The target was a pyridoxamine 5'-phosphate oxidase family protein from Pseudomonadota.

Target sequence: MKINEVVRLDIRNSVLCWLATVDDQGTPNVTPKEIFTSYGDDRVVIADIASSGSVRNVQAQPKVCVSFVDVFRQRGFKLTGRAKIVQQQDPSFLELGAELLRMAGADFPIRNIICVEVEQVARI

Starting nanobody (VHH), numbered sequentially along the chain: QVQLVESGGGLVQPGGRLRLSCAASGFTSSPLTMQWYRQSPGTERELVAAIKGNIDHTDYGDSVKGRFTISRDNAKTTVYLEMNSLKPEDTATYYCSAIQFAVFYWGRGTQVTVSS

Co-folded model of the target and the binder:
């Protein structure tokens, strides 16, 4: 179990996560994401709505880091792992994206899901 | 263009109630996250309540939990803070905040004063 109840609560209470990706030349990119949640005990799913830079990097090189902070409680986590891009036509899109779609509503169409399989968890 | 306008503040006795409203305008779509902060003179702003997405994701500061309720209208253009069992320590300027695409927006604030 990579995502315990403390990490799960921190995900729920954080306004933003910061997704770090790397292109095939080793250049890092860090982009804030608003719509994200845990999926099961070992994944974080992130909605891709307005930006394609993170998706392009994941497609080239899947190693990622996700960080988030509950500013009110001053508690944060850094999750490292590997990401996959789940497109709208993928059979798993609705299952992986169910909570993301509820959070986004009709106003924020989700282009892709960035599905991070968590390999390590560190407190910040 | 973007505006957050708080209303509903005022003077109230201890044990009383108030309902604050925050009207959001100028956004191209409703903000996903809306929050209430408060600030007393000489202190930093503190988060009072947050609503993220639909009503399923609310959070509250420990000092107001069980007494305050954040909610949002069906059009998602107005957020409310229902304040019950008010105490003198709740006296503050209350600020509405909205977050959209990782940008924070702030209202001008409304004063709440709890005193006998």
């Amino acid at each position: 179990m990579k995502i315990n109840e403390v990490v799960r609560l921190d995900i729920r209470n954080s306004v933003l996560c910061w997704l770090a990706t790397v292109d095939d030349q080793g250049t890092p990119n860090v982009t804030p994401k608003e719509i994200f949640t845990s999926y099961g005990d070992d994944r974080v799913v992130i909605a891709d709505i307005a930006s394609s830079g993170s998706v392009r990097n994941v497609q080239a090189q899947p190693k990622v880091c996700v960080s988030f902070v509950d500013v009110f409680r001053q508690r944060g986590f850094k999750l490292t792992g590997r990401a996959k891009i789940v497109q709208q036509q993928d059979p798993s899109f609705l299952e992986l994206g169910a909570e993301l779609l509820r959070m986004a509503g009709a106003d924020f169409p989700i282009r892709n899901i960035i599905c991070v399989e968590v390999e390590q968890v560190a407190r910040i | 263009q973007v505006q957050l306008v708080e209303s509903g503040g005022g003077l109230v006795q201890p044990g009383g109630r108030l309902r604050l409203s925050c009207a959001a305008s100028g956004f191209t779509s409703s903000p996903l996250t809306m929050q209430w902060y408060r600030q007393s003179p000489g202190t930093e702003r503190e988060l009072v309540a947050a609503i993220k997405g639909n009503i399923d994701h609310t959070d509250y500061g420990d000092s107001v939990k069980g007494r305050f309720t954040i909610s949002r209208d069906n059009a998602k253009t107005t957020v409310y803070l229902e304040m019950n069992s008010l105490k003198p320590e709740d006296t503050a300027t209350y600020y509405c905040s909205a977050i959209q695409f990782a940008v924070f927006y702030w209202g001008r604030g409304t004063q709440v004063t709890v005193s006998s």

All structures were computed, and every gain, loss or tie in binding was a prediction rather than a measurement.

In trial 1, the binder bearing H57N+A102R was predicted to stick to the target worse than the starting design, which served as the baseline. The edits replaced a CDR2 histidine with a smaller amide and a CDR3 alanine with a long, positive side chain. Neither design could be placed reliably on the target, so contacts could not explain the loss.

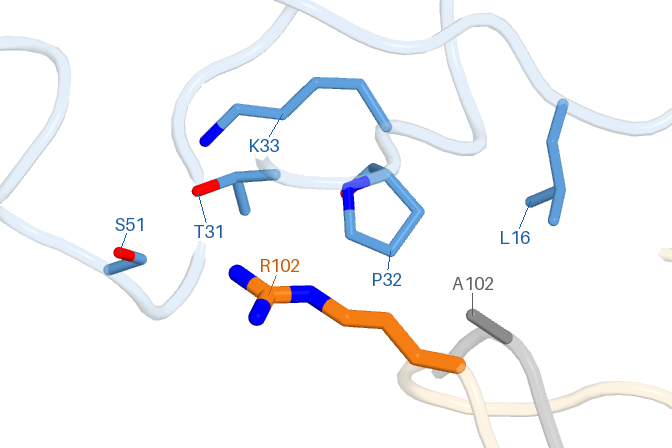
Binder edit A102R, with the old side chain in gray, the new one in orange, and target residues including Leu16, Pro32 and Lys33 in blue. In every panel, a dashed line is a polar contact in that particular model; a bond that most other predictions lack is treated as absent in the text.

With D56G in trial 2, the complex was expected to be about as stable as before. Removing this acidic CDR2 side chain left the binding mode unresolved, and the edit was not kept.

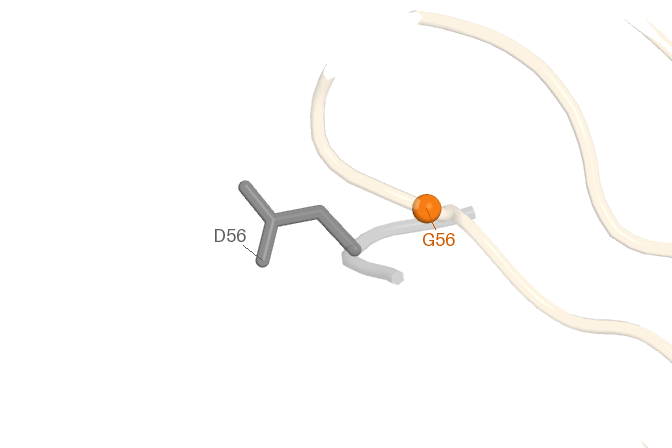
Binder edit D56G, with the old binder laid onto the new pose and no target residue near enough to draw.

With S30K+K52L in trial 3, the predicted affinity fell. CDR1 gained a positive charge while CDR2 lost one to a hydrophobic side chain. There was no dependable structure to interpret, and neither edit could be blamed alone.

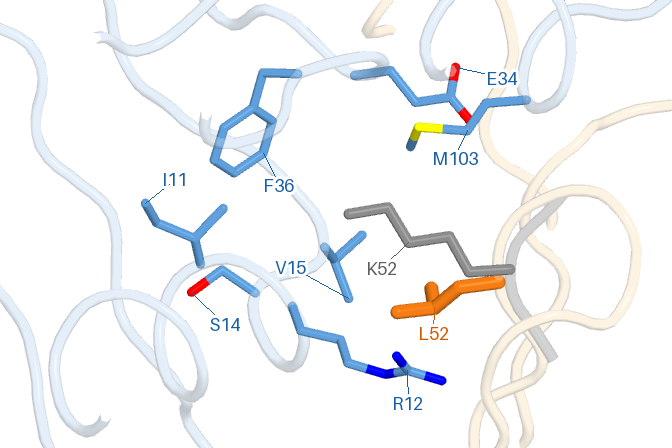
Binder edit K52L, shown with target residues including Arg12, Ser14, Val15 and Glu34.

The Q35K variant of trial 4 was computed to bind worse. It exchanged a neutral amide at the end of CDR1 for a charged amine, but its position on the target remained too uncertain to suggest a cause.

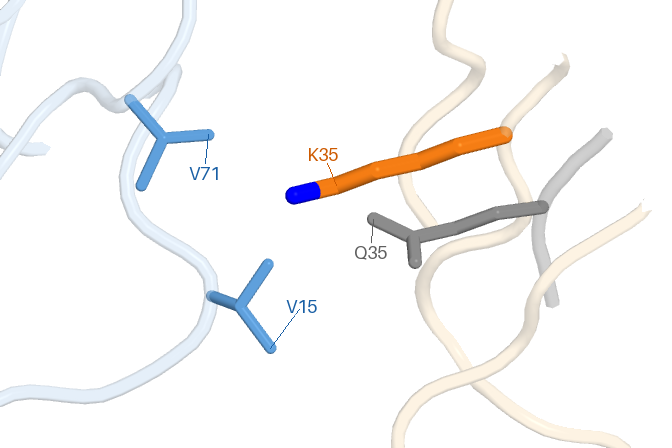
Binder edit Q35K, shown with target Val15 and Val71.

In trial 5, our model estimated that D56N diminished binding, again without a trustworthy pose. Glycine had removed the same CDR2 charge with no clear penalty, so loss of charge alone was an unlikely explanation.

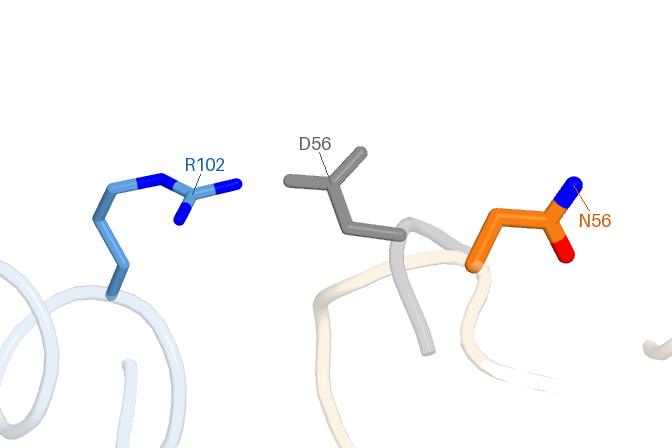
Binder edit D56N, shown with target Arg102.

By the model's reckoning, the K52F+H57Q variant of trial 6 was a weaker binder than the baseline. No contacts could be assigned to these CDR2 positions. Both hydrophobic replacements of binder Lys52 had now accompanied a loss, although each came with another edit.

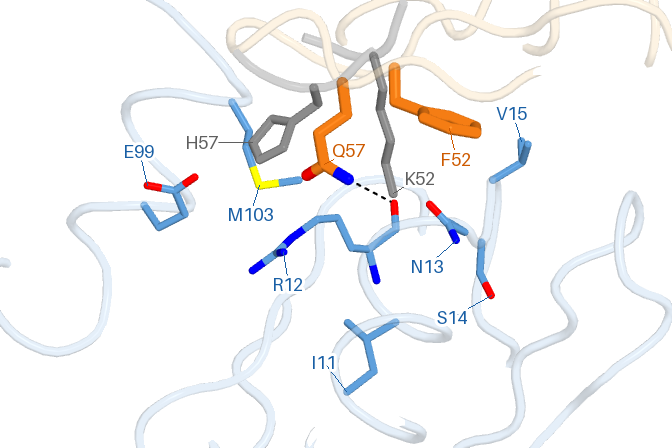
Binder edits K52F+H57Q, shown with target residues including Arg12, Asn13, Val15 and Met103.

In trial 7, the binder bearing I99R was predicted to hold the target less well than the baseline. A branched hydrocarbon in CDR3 became a long, charged side chain. Such a group is costly to bury, but the uncertain pose left that explanation untested.

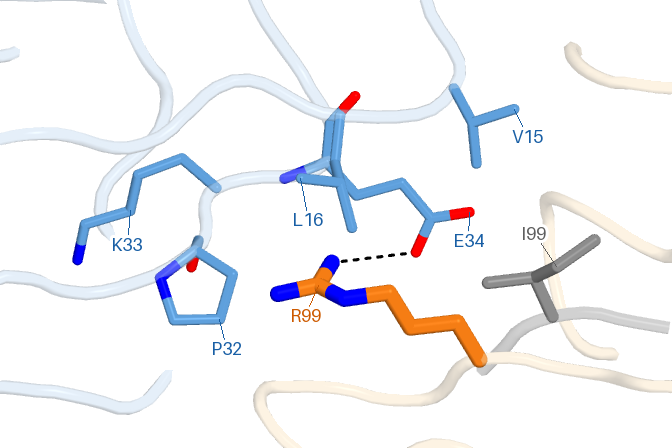
Binder edit I99R, shown with target residues including Val15, Leu16 and Glu34.

Once the binder acquired I99T+A102L in trial 8, the complex was expected to be less stable. CDR3 became more polar at position 99 and bulkier at 102, with no settled binding mode to show which mattered. The starting design remained the baseline.

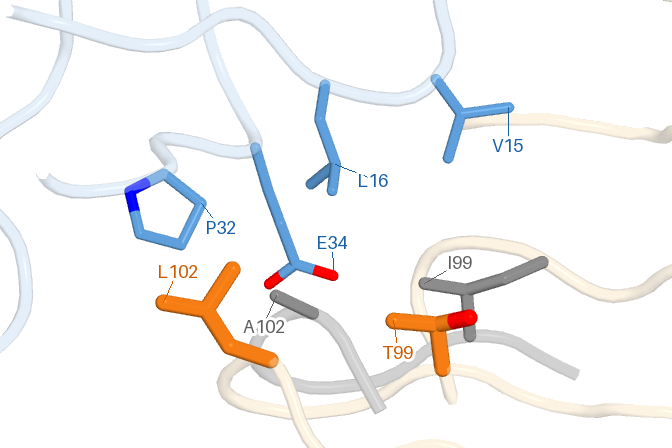
Binder edits I99T+A102L, shown with target Val15, Leu16, Pro32 and Glu34.

With S30G in trial 9, the predicted affinity rose, and the variant became the baseline. The binder could now be placed with some confidence, with Gly30 in CDR1 just grazing target Phe108. So faint a contact hardly explained the gain. Glycine allows backbone angles that serine disfavors, and it may have let the loop settle against the target.

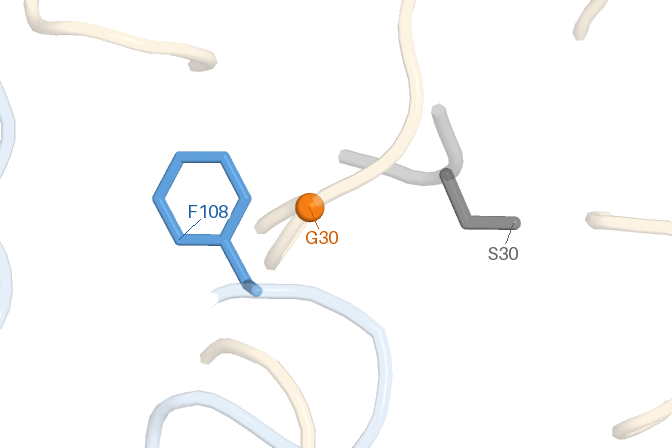
Binder edit S30G near target Phe108, with the old binder laid onto the new pose.

The N54L variant of trial 10 was computed to bind far worse. In the baseline, Asn54 in CDR2 made a hydrogen bond to the backbone of target Ala104. Leucine is similar in size, but its side chain cannot form that bond, which plausibly explained why the variant lost its defined pose.

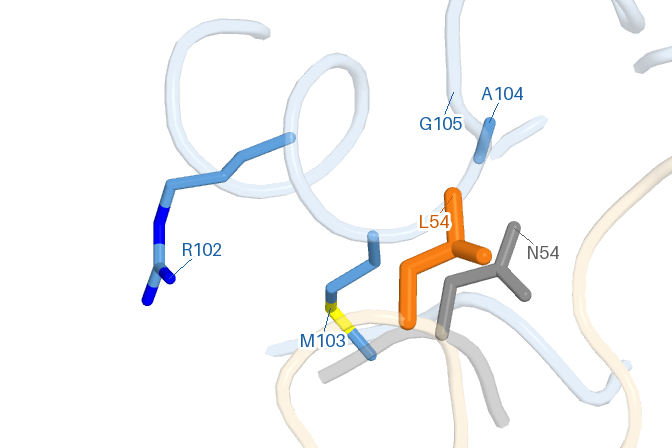
Binder edit N54L, shown with target Arg102, Met103, Ala104 and Gly105.

In trial 11, our model estimated that T33I boosted binding, and the edit was carried forward. Thr33 in CDR1 had rested against target Val15. Isoleucine kept that contact and also reached target Glu34, and its hydrocarbon surface probably suited the valine better than a hydroxyl did.

The surroundings shifted too. Binder Ser29 now met target Asp107 and Phe108, and binder Leu32 took over from Pro31 against target Ile35. Binder Lys52 lost its hydrogen bond to the target Arg12 backbone, and binder Ile99 lost contact with target Val15.

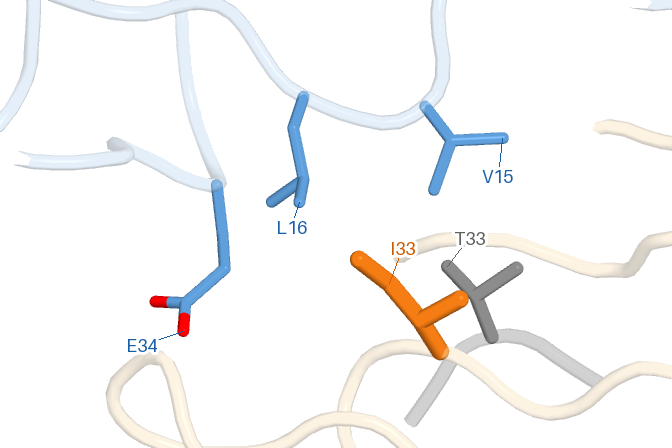
Binder edit T33I, shown with target Val15, Leu16 and Glu34.

By the model's reckoning, the L32M+G53A+N54D variant of trial 12 was a far weaker binder than the baseline. Leu32 in CDR1 had lain against target Ile35 and Phe108. In CDR2, Gly53 had brushed target Met103, while Asn54 shared a backbone-to-backbone hydrogen bond with that methionine and touched target Gly105.

The variant had no reliable placement. A negative aspartate near backbone carbonyls could have been unfavorable, as could a more flexible side chain at 32, but the trial did not separate the edits.

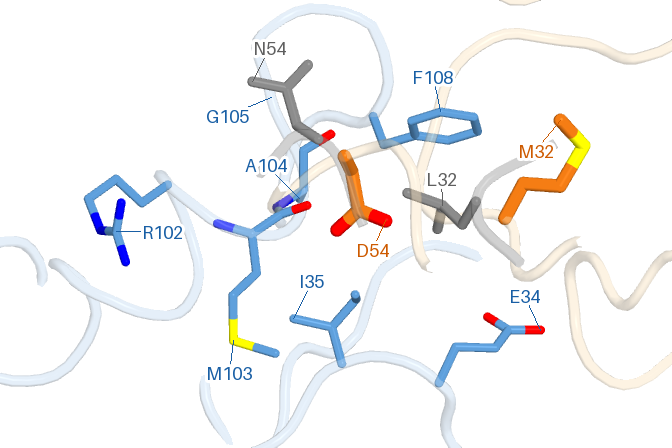
Binder edits L32M+N54D, with the variant laid onto the earlier design's pose beside target residues including Ile35, Met103, Gly105 and Phe108.

In trial 13, the binder bearing S29L+G53L+F101G was predicted to stick better than the baseline, and it took the baseline's place. Leu29 in CDR1 kept serine's contacts with target Asp107 and Phe108 while offering the aromatic ring more nonpolar surface. Leu53 in CDR2 found no consistent partner. In CDR3, Gly101 gave up phenylalanine's packing against target Ala50 and Phe108, but its backbone still formed a hydrogen bond to target Glu34.

Elsewhere, binder Leu32 replaced Ile33 against target Glu34. Binder Lys52 switched its hydrogen bonding from the backbones of target Val15 and Glu34 to that of Arg12, and binder Asn54 gained a bond to the target Met103 backbone. The benefit may have come from this broader refitting, and no single edit could be credited.

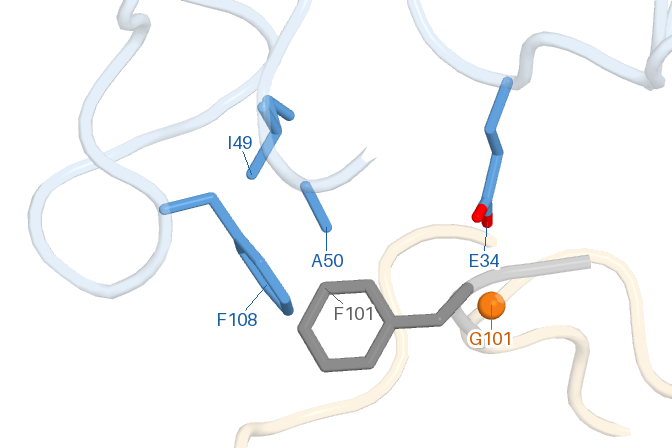
Binder edit F101G, shown with target Glu34, Ile49, Ala50 and Phe108.

Once the binder acquired I33V+I55V in trial 14, the complex was expected to be more stable, and both edits joined the baseline. Each shortened a branched side chain by one carbon. Val33 in CDR1 still met target Val15, and Val55 in CDR2 still met target Arg102 and Met103. An easier fit was possible, but the unchanged contacts did not explain the gain.

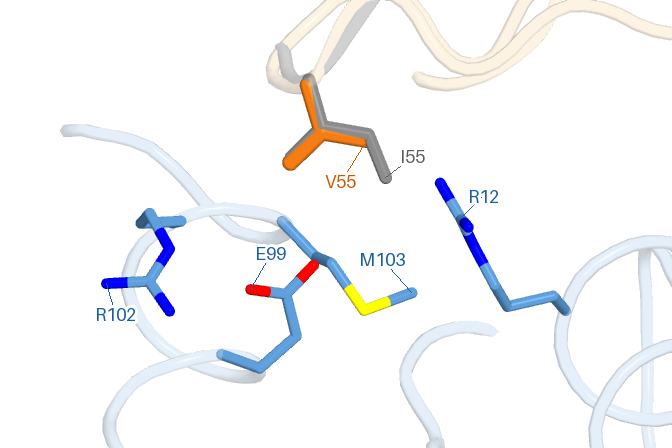
Binder edit I55V, shown with target Arg12, Glu99, Arg102 and Met103.

With N54G+I99L+G101Y in trial 15, the predicted affinity fell sharply. In the baseline, binder Asn54 bonded to the backbones of target Met103 and Ala104, binder Ile99 touched target Val15, and the backbone of binder Gly101 bonded to target Glu34. The edits removed the amide, moved a hydrocarbon branch and added a large ring, respectively. Any of these might have contributed, and the variant no longer had a clear binding mode.

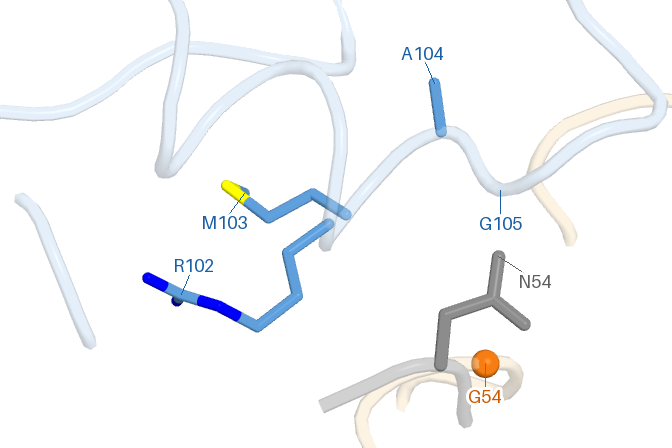
Binder edit N54G, shown with target Arg102, Met103, Ala104 and Gly105.

The V55I variant of trial 16 was computed to bind about as well as the baseline, so Val55 stayed. Either side chain lay against target Arg102 and Met103, where there was apparently room for the extra carbon. Because this reversal made little difference, I33V was the likelier source of the gain in trial 14.

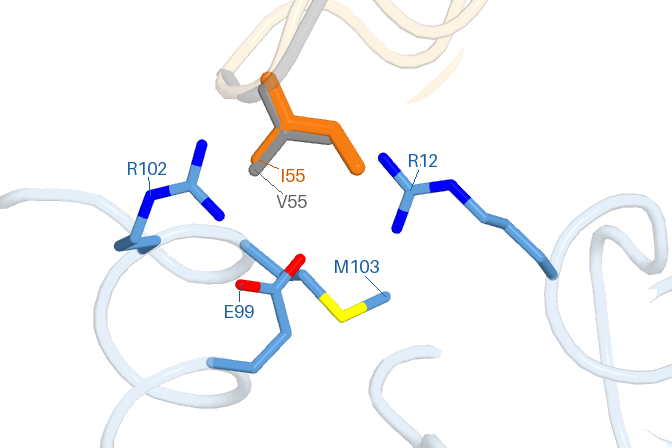
Binder edit V55I, shown with target Arg12, Glu99, Arg102 and Met103.

In trial 17, our model estimated that L29N+L32V+G101R greatly diminished binding. In CDR1, polar Asn29 still touched target Asp107 but lost Phe108, and the shorter Val32 kept none of leucine's contacts with target Glu34, Ile35 and Phe108.

Binder Pro31 now met target Ile35 and Phe108, while Arg101 in CDR3 reached that same ring and retained its backbone bond to target Glu34. These contacts apparently could not replace the leucines' packing, though the arginine might have carried a cost of its own.

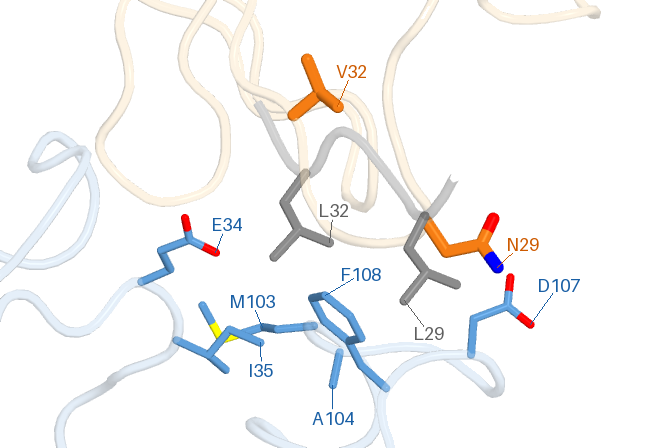
Binder edits L29N+L32V, shown with target residues including Glu34, Ile35, Asp107 and Phe108.

By the model's reckoning, the L32M+H57L variant of trial 18 was a much weaker binder than the baseline. His57 in CDR2 had formed hydrogen bonds to target Arg12 and Asn13, which a leucine side chain cannot do. Methionine at 32 stayed hydrophobic but changed the shape presented to target Glu34, Ile35 and Phe108. The variant could not be positioned reliably, and either edit might have been responsible.

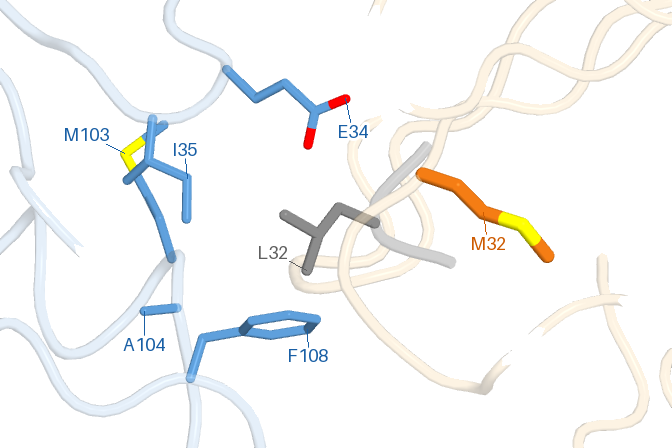
Binder edit L32M, shown with target residues including Glu34, Ile35 and Phe108.

In trial 19, the binder bearing N54G+V55I was predicted to stick worse than the baseline. Binder Gly54 lost asparagine's hydrogen bonds to the target Met103 and Ala104 backbones and only skimmed Arg102 and Met103, while binder Ile55 preserved valine's contacts. Since V55I alone had been about neutral, the missing amide was the probable cause. The larger drop in trial 15 suggested that one or both of its CDR3 edits had done additional harm.

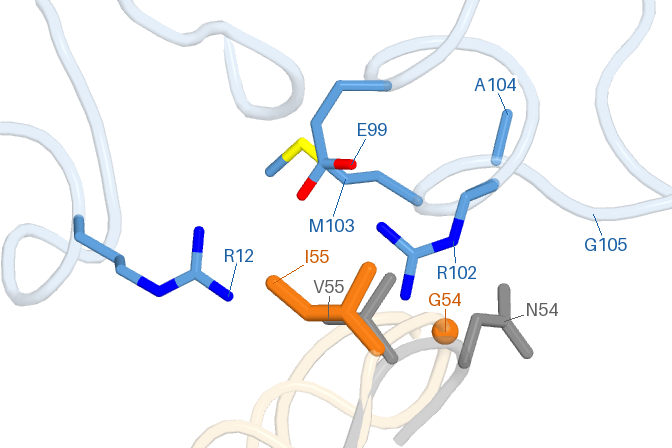
Binder edits N54G+V55I, shown with target residues including Arg102, Met103 and Ala104.

The best design overall came from trial 14 and differed from the start by S29L+S30G+T33V+G53L+I55V+F101G. It was predicted to bind far better than the starting nanobody, with moderate confidence in the modelled interface.

Final sequence: QVQLVESGGGLVQPGGRLRLSCAASGFTLGPLVMQWYRQSPGTERELVAAIKLNVDHTDYGDSVKGRFTISRDNAKTTVYLEMNSLKPEDTATYYCSAIQGAVFYWGRGTQVTVSS

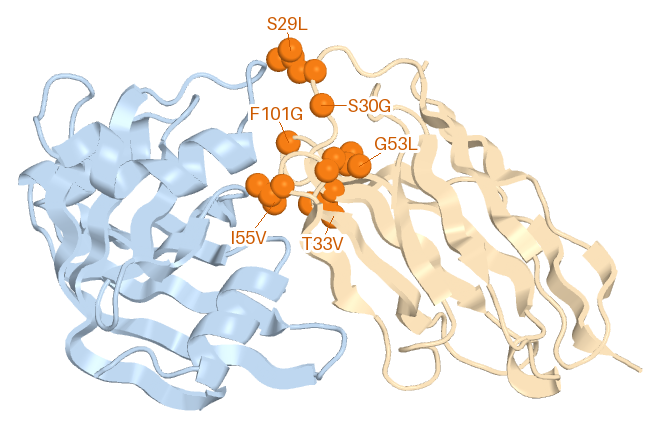
The whole final complex, with the target in pale blue, the binder in pale orange and the side chains that differ from the start as orange spheres.

Against this target, the predictions favored a largely nonpolar CDR1 contact surface. Binder Leu29 and Leu32 covered target Phe108, with Leu32 also reaching Glu34 and Ile35. A small, branched hydrophobic residue at binder position 33, probably best as valine, suited target Val15. Glycine was preferred to serine at binder position 30, perhaps for its backbone freedom.

In CDR2, they favored keeping hydrogen-bonding side chains. The evidence was strongest for binder Asn54 against the target Met103 and Ala104 backbones. Binder Lys52 bonded to the target Arg12 and Ser14 backbones, and binder His57 to target Arg12 and Asn13, but neither was edited alone. Binder position 55 accepted valine or isoleucine.

In CDR3, the favored design placed Ile99 against target Val15 and Ala102 against target Leu16 and Pro32, while the backbones of binder Gly101 and Ala102 bonded to target Glu34.

Other contacts went untested. Framework Leu47 lay against target Val71 and Phe72, and CDR2 Asp59 made a hydrogen bond to target Asn13 and a salt bridge with target Arg73. Like charges also sat close together, with binder Asp59 near target Asp70 and binder Lys65 near target Arg73.

The predictions argued against replacing binder Asn54 with leucine or glycine and, on the less certain starting design, against Q35K, D56N and I99R. Combined edits also counselled caution about shortening or reshaping Leu32, making position 29 polar, or putting hydrophobic side chains in place of Lys52 and His57.